A glutamate flanked by a leucine and a methionine marked the helical site on the target, the PABC domain of Arabidopsis thaliana polyadenylate-binding protein 5. The binder was an antibody Fv. Every structure and binding verdict here came from computation rather than experiment.

Target sequence: TISKLASDLALASPDKHPRMLGDHLYPLVEQQEPANAAKVTGMLLEMDQAEILHLLESPEALKAKVSEALDVLRRSAD

Starting design: VH: EVQLVESGGGLVQPGGSLRLSCAASGFYFSVYIMNWVRQAPGKGLEWVGQIKSEFFDYTTHYAESVKGRFTISRDDSKNSLYLQMNSLKTEDTAVYYCARSAHLPSGKFYWGQGTTVTVSS VL: DIVMTQTPLSLSVTPGQPASISCKSSQSLLMRSGKNYFNWVLQKPGQSPQRLIYEASNRESGVPDRFSGSGSGTDFTLKISRVEAEDVGVYYCMQDYKGITFGQGTKLEIK

Predicted structure:
């Protein structure tokens, strides 16, 4: 399915890439952080496409980035 | 290639108003924090304020020196950032830069070339 | 309101010699992740600013390895192991922990 996503990204216009990547990230982020899944997903979309694809393939990498994003949310409560 | 191009600078009298624009390209504008940073002649960099992404409800934050006078907005459909400056003072004379930042600290930071605002009688 | 205090404000260095710039923040910039929301920015004469170091110690791509950042929490240092002519400009520390705040800048000149 990551192979399919990479294919689909290559064919789609770049303005659709955030939605496409977000749709794949969101369910995985939601498993780890249901309350803040949308905000965390939005933050992860700041990363390069290659990095995002890596997160989709590596549960350990994703867990680390979600934890970092949650730290940001805690700080941003200002 | 990331590009940020500011426009709308010029000469304005104290008490006047001016609106700056920043056109963005080469990245997914809608997901990033956008900032205005200024630099008075011969002085250092001073952050003016920021507007967060749609995911954060476009919340804004301002430096104390501009609160109540400046308003930051964005139009994600046009990849554009705006700065509305009202009640301008001579102290607001500066080069104004558009800057992209990220919520994550590893996110890359990019600067435009700046547009010059001069507030004088 | 995080205040960034930078020293020295001016530095004149013989080519090939090291340089060191310090920055102190009024509160800790260290997150639970172990990452510092601290950056070094260079503005070369006539140019827009550019980030050199992020997360206190990580070089941006294209930044020479003679630049190194260190420190954590409230105390940070930028070192240039051998200053070259192209390194002239004004160096700013910058926090992005809560909003953005810059130090006053350190002007680096070649003598």
């Amino acid at each position: 399915t990551i192979s399919k996503l990479a294919s689909d990204l290559a064919l789609a216009s770049p303005d659709k890439h955030p939605r496409m990547l977000g749709d794949h990230l969101y369910p995985l982020v939601e498993q780890q952080e249901p309350a803040n899944a949308a905000k965390v997903t939005g933050m992860l979309l700041e990363m390069d496409q290659a990095e995002i694809l890596h997160l989709l393939e590596s549960p350990e990498a994703l867990k680390a980035k979600v934890s970092e994003a949650l730290d940001v949310l805690r700080r941003s409560a200002d | 290639e990331v590009q940020l191009v500011e426009s709308g600078g010029g000469l304005v009298q104290p008490g006047g108003s001016l609106r700056l624009s920043c056109a963005a390209s080469g990245f997914y504008f809608s997901v990033y924090i956008m900032n205005w940073v200024r630099q008075a002649p011969g002085k250092g960099l001073e952050w003016v304020g920021q507007i967060k992404s749609e995911f954060f409800d476009y919340t804004t934050h301002y430096a104390e020196s501009v609160k109540g006078r400046f308003t930051i907005s964005r139009d994600d459909s046009k990849n554009s950032l705006y700065l509305q400056m009202n009640s301008l003072k001579t102290e607001d004379t500066a080069v104004y830069y558009c800057a992209r930042s990220a919520h994550l600290p590893s996110g890359k930071f990019y600067w435009g070339q700046g547009t010059t605002v001069t507030v004088s009688s | 309101d995080i205040v960034m205090t930078q020293t020295p404000l001016s530095l004149s260095v013989t080519p090939g010699q090291p340089a060191s710039i310090s920055c102190k923040s009024s509160q800790s910039l260290l997150m639970r992740s172990g990452k510092n929301y601290f950056n070094w920015v260079l503005q070369k004469p006539g140019q827009s600013p550019q980030r050199l170091i992020y997360e206190a110690s990580n070089r941006e791509s294209g930044v020479p390895d003679r630049f190194s950042g260190s420190g954590s929490g409230t105390d940070f240092t930028l070192k240039i192991s051998r200053v070259e002519a192209e390194d002239v400009g004004v160096y700013y520390c910058m926090q992005d922990y809560k909003g953005i705040t810059f130090g006053q800048g350190t002007k680096l000149e070649i003598k």

Numbering is sequential along each chain. Binder residues are marked heavy or light, and unmarked residues are the target's. Initially that glutamate, E46, formed hydrogen bonds with heavy Y32, heavy H103 and heavy L104. Heavy F55 and heavy F56 covered the adjoining helical surface, while the light chain met the stretch from E68 to R75.

## Mutant 1

For heavy S106D, light M31Y and light K35R, the predicted difference in binding was negligible. Heavy D106 gained a salt bridge to K65 but approached the acidic E51 and E68, possibly cancelling the benefit. Light Y31 added hydrogen bonds, and light R35 moved its salt bridge from E68 to D71. The starting design was retained.

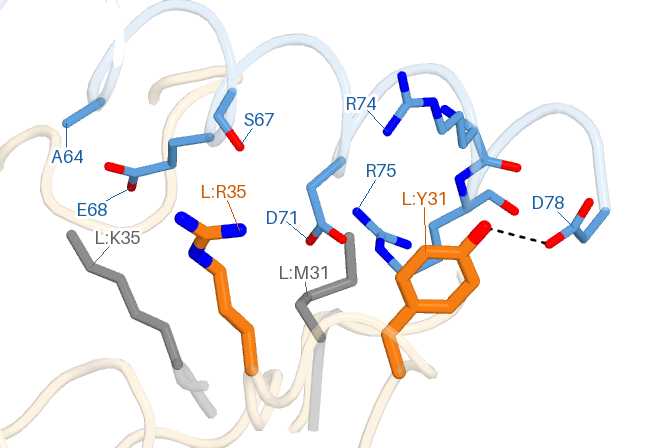
Light M31Y and light K35R near E68, D71, R75 and D78, with old side chains gray, new ones orange and target residues blue. Here and below, any dashes link polar atoms that lie close in one sampled model; some don't hold up in repeat predictions, and the text doesn't count them.

## Mutant 2

With heavy V31K, Y32R and L104R, the binder was predicted to bind far less tightly, and the changes were dropped. No reliable pose emerged. The original residues had contacted L45, E46, M43 and M47, so three positive charges may have suited this largely nonpolar patch poorly.

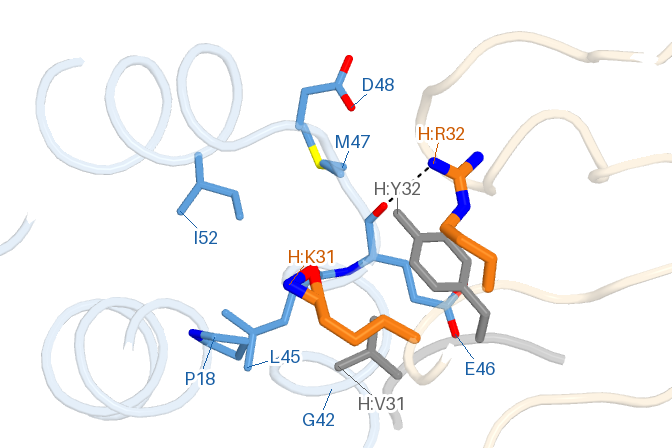
Heavy V31K and heavy Y32R, shown with L45, E46 and D48.

## Mutant 3

In the heavy F55Y mutant, the modelled hold on the target was slightly stronger. Both rings lay against A38, G42 and L45, so the contacts did not explain the benefit of a hydroxyl at this CDR-H2 position. This became the best design so far.

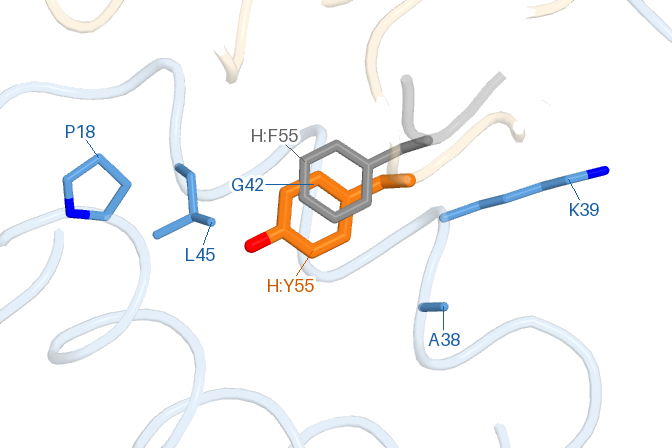
Heavy F55Y beside A38, G42 and L45.

## Mutant 4

The predicted effect of heavy V31F, Y32N and Y55Q, judged against the best design so far, was reduced binding. The pose shifted, and heavy Q55 left A38, G42 and L45 for K39. Heavy F31 reached G42 and heavy N32 bonded to E46, apparently without compensating.

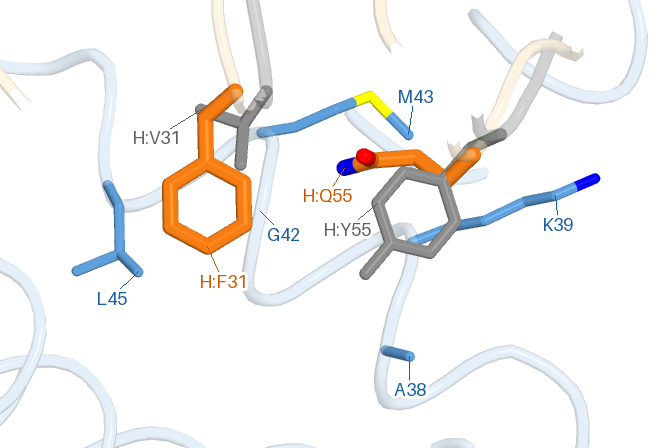
Heavy Y55Q and heavy V31F near K39, G42 and L45, with the old binder laid onto the new pose.

## Mutant 5

Heavy V31K, F56W and L104V were evaluated together, and the computed verdict was strongly unfavorable. In a shifted pose, heavy K31 lost valine's contacts with P18 and L45 and only grazed E46. Heavy W56 exchanged K39 for V72, and heavy V104 lost the backbone hydrogen bond to E46.

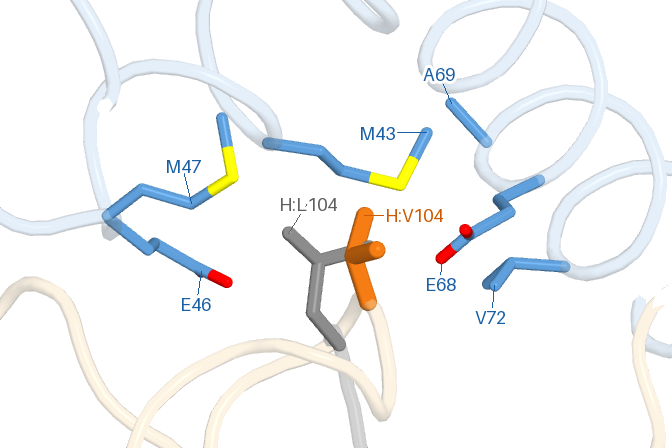
Heavy L104V among M43, E46, E68 and A69.

## Mutant 6

The binder with heavy Y28S, light M31L and light R32S roughly matched the best design so far in predicted binding and was not kept. Heavy S28 lost H17, and light L31 lost V72. Light S32 traded a salt bridge with D71 for a hydrogen bond, but removing a positive charge near R74 and R75 may have offset the losses.

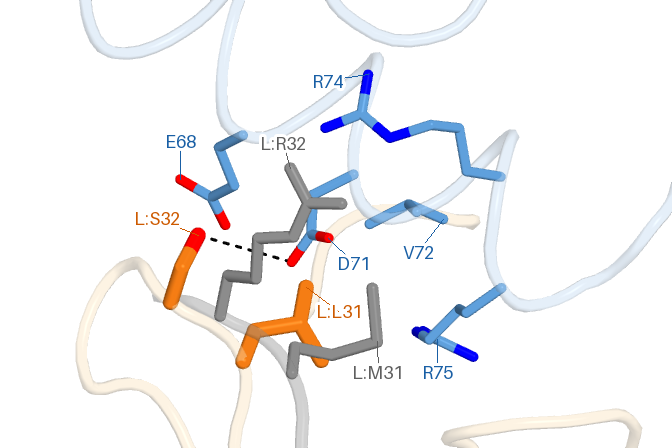
Light M31L and light R32S near D71, R74 and R75.

## Mutant 7

For heavy V31N, heavy Y32R and light Y37S, the prediction was a large decrease in binding. Heavy R32 kept its E46 contacts and light S37 bonded to R75. Heavy N31 replaced packing against P18 and L45 with a bond to the L45 backbone, suggesting that polar contacts substituted poorly for nonpolar ones here.

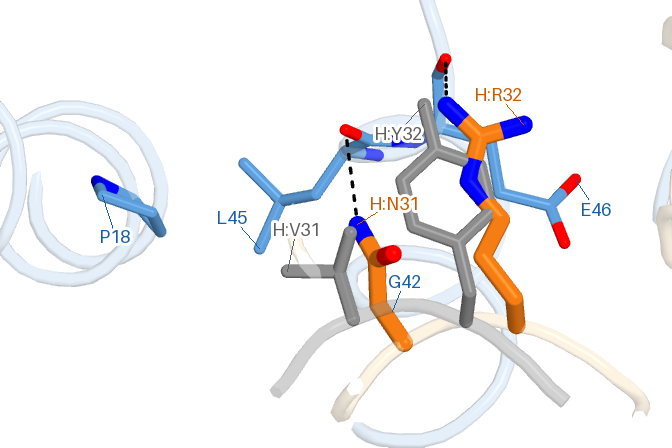
Heavy V31N and heavy Y32R near P18, L45 and E46.

## Mutant 8

With heavy Y28S, V31I and Y55F, the binder was expected to bind slightly less tightly. Heavy S28 lost H17, heavy I31 lost P18, and heavy F55 touched only G42. The result agreed with the earlier preference for heavy Y55, although the reversal was not tested alone.

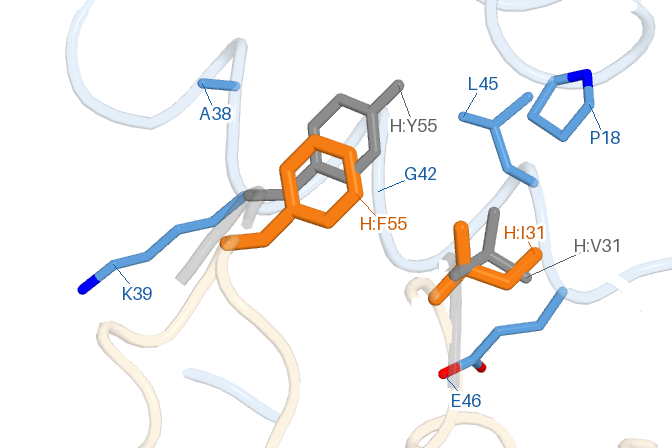
Heavy Y55F and heavy V31I near P18, G42 and L45.

## Mutant 9

In the mutant combining heavy Y32F, light Y37F and light D96T, the predicted hold was stronger, and all three changes were carried forward. Light F37 settled against V72 and R75, where tyrosine had only brushed V72. Light T96 made marginal contact with R75. Heavy F32 still rested on E46, so tyrosine's hydrogen bond there appeared dispensable.

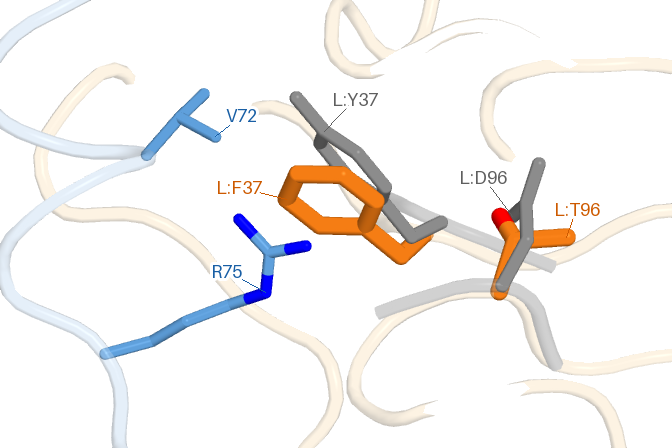
Light Y37F and light D96T beside V72 and R75.

## Mutant 10

The computed effect of heavy F56E, heavy H103W and light F37T was weaker binding than that of mutant 9. Heavy W103 spread toward K65, E68, A69 and V72 as the pose moved. However, heavy E56 lost K39 and L73, and light T37 lost V72 and R75. Removing two aromatic rings probably cost more than tryptophan supplied.

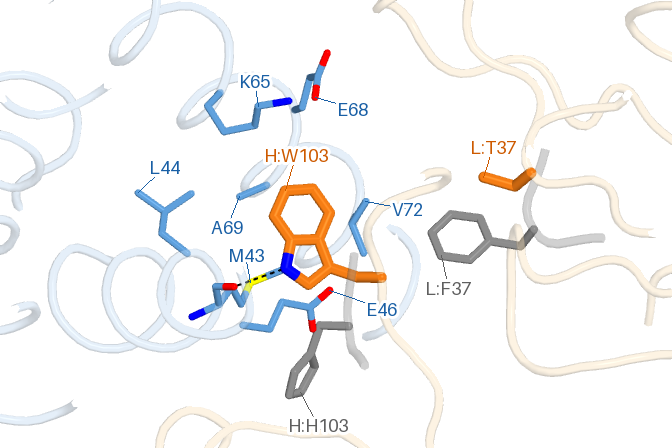
Heavy H103W and light F37T, shown with M43, E46, E68 and V72.

## Mutant 11

Heavy Q50R, light F37Y and light K98E were assessed together, and the prediction was neutral. Heavy position 50 made no lasting contact as either residue. Light Y37 kept R75 but lost V72, and light E98 gave up a bond to the A77 backbone. New contacts elsewhere, including heavy H103 on V72, may have compensated. The changes were not kept.

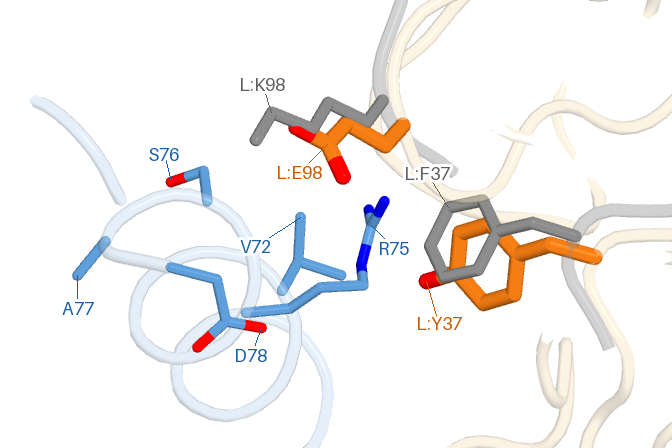
Light F37Y and light K98E near V72, R75 and A77.

## Mutant 12

The binder with heavy H103I, light F37Y and light T96W was predicted to underperform the best design so far. Heavy I103 kept its backbone bond to E46 but could not reproduce histidine's side-chain bond. Light Y37 again lost V72, and light W96 found no stable partner. No single loss could be blamed.

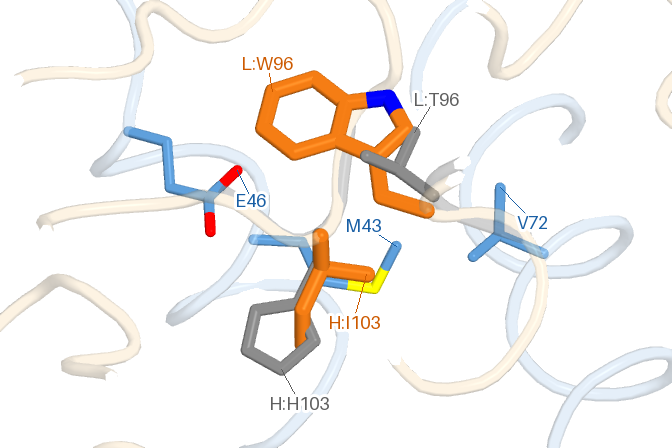
Heavy H103I and light T96W, shown with M43, E46 and V72.

## Mutant 13

For heavy Q50K, L104Y and P105F, predicted binding decreased. Heavy F105 reached M43, L44, M47, K65, E68 and A69, far more than proline had, while heavy Y104 left M47 and met V72. Heavy K50 merely skimmed D78. Heavy H103 lost M43 and its backbone bond to E46, suggesting that the adjacent rings disturbed CDR-H3.

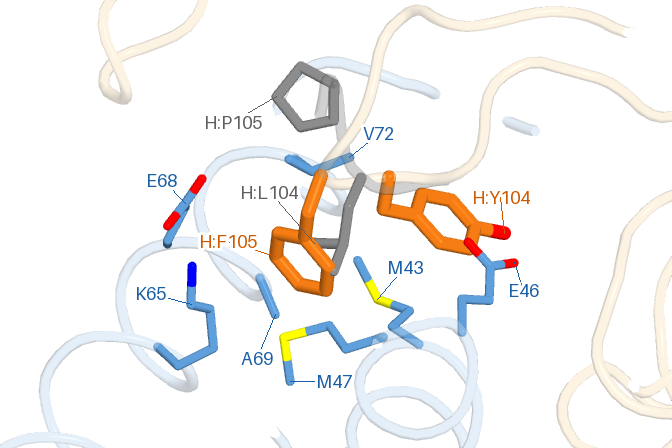
Heavy L104Y and heavy P105F among M43, E46, K65 and V72.

## Mutant 14

With heavy Y28S, heavy L104F and light M31L, the binder was modelled to bind slightly more tightly, becoming the best design so far. Heavy F104 gave up M47 but spanned M43, K65, E68 and A69, keeping its backbone bond to E46. Light L31 exchanged E68 for R75, and heavy S28 lost H17. The ring's wider coverage plausibly helped, though it was not isolated.

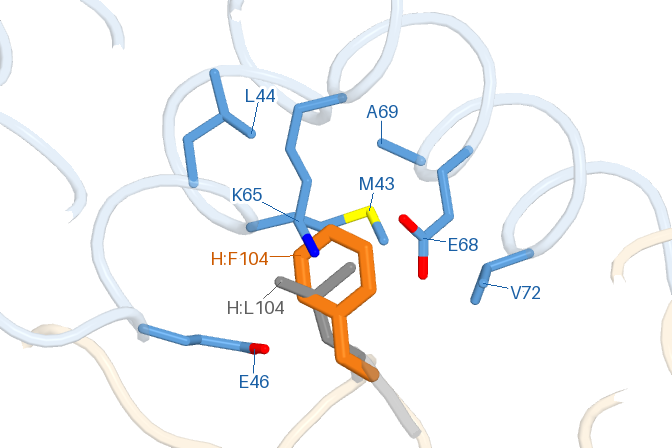
Heavy L104F among M43, K65, E68 and A69.

## Mutant 15

In the mutant carrying heavy H103L, light L31R and light T96Q, the predicted hold was essentially unchanged, and mutant 14 stayed. Light R31 traded packing against V72 and R75 for a salt bridge with D71, and light Q96 lacked lasting contact. Heavy L103 kept M43 and the backbone bond to E46, suggesting that histidine's side-chain bond was not essential.

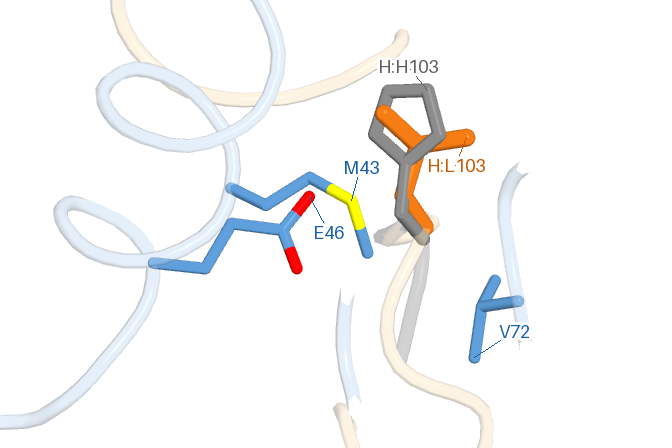
Heavy H103L near M43, E46 and V72.

## Mutant 16

The predicted effect of heavy H103Y, P105A and K108P was neutral, and the changes were not adopted. Heavy Y103 preserved histidine's packing and backbone bond, though not its side-chain bond. Heavy A105 lost only a faint contact with V72, and heavy position 108 remained uninvolved.

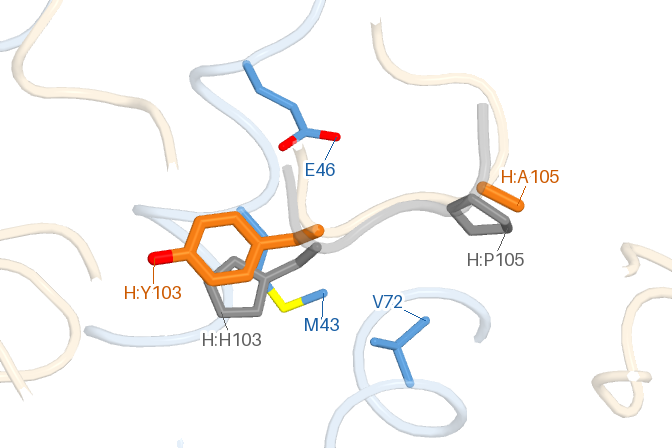
Heavy H103Y and heavy P105A near M43, E46 and V72.

## Final design and target preferences

Mutant 14 was the overall best, with predicted binding far better than the start. It carried heavy Y28S, Y32F, F55Y and L104F, together with light M31L, Y37F and D96T.

Final sequence: VH: EVQLVESGGGLVQPGGSLRLSCAASGFSFSVFIMNWVRQAPGKGLEWVGQIKSEYFDYTTHYAESVKGRFTISRDDSKNSLYLQMNSLKTEDTAVYYCARSAHFPSGKFYWGQGTTVTVSS VL: DIVMTQTPLSLSVTPGQPASISCKSSQSLLLRSGKNFFNWVLQKPGQSPQRLIYEASNRESGVPDRFSGSGSGTDFTLKISRVEAEDVGVYYCMQTYKGITFGQGTKLEIK

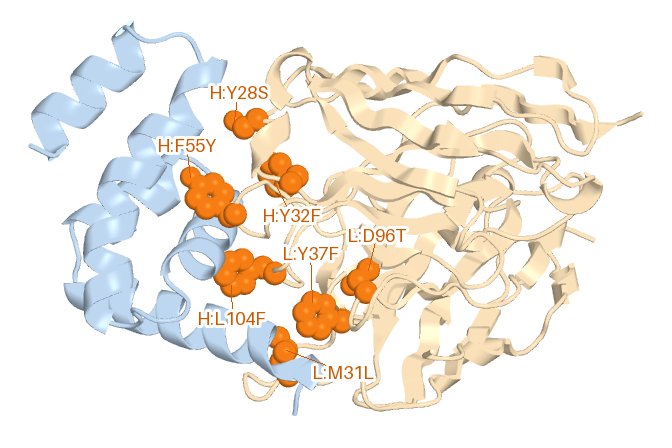
The whole final complex, with the target pale blue, the binder pale orange and side chains that differ from the start as orange spheres.

The predictions favored backbone hydrogen bonds from heavy positions 103 and 104 to E46, surrounded by nonpolar packing. The favored set of rings placed heavy F32 on E46, heavy Y55 over G42 and L45, heavy F56 on K39, M43 and L73, and heavy F104 between M43 and A69. Compact heavy V31 covered P18 and L45. Light L31 and light F37 covered V72 and R75, light Y97 held R75, and light K35 paired with E68. Heavy position 103 tolerated leucine or tyrosine, and light position 31 accepted varied chemistry.

The predictions disfavored mutants with lysine or asparagine at heavy position 31, arginine at heavy position 32, polar replacements for the rings at heavy positions 55 and 56, or rings at both heavy positions 104 and 105. All of these warnings came from combined changes, so individual costs remained uncertain. Overall, the models favored extending nonpolar coverage while preserving the backbone grip on E46.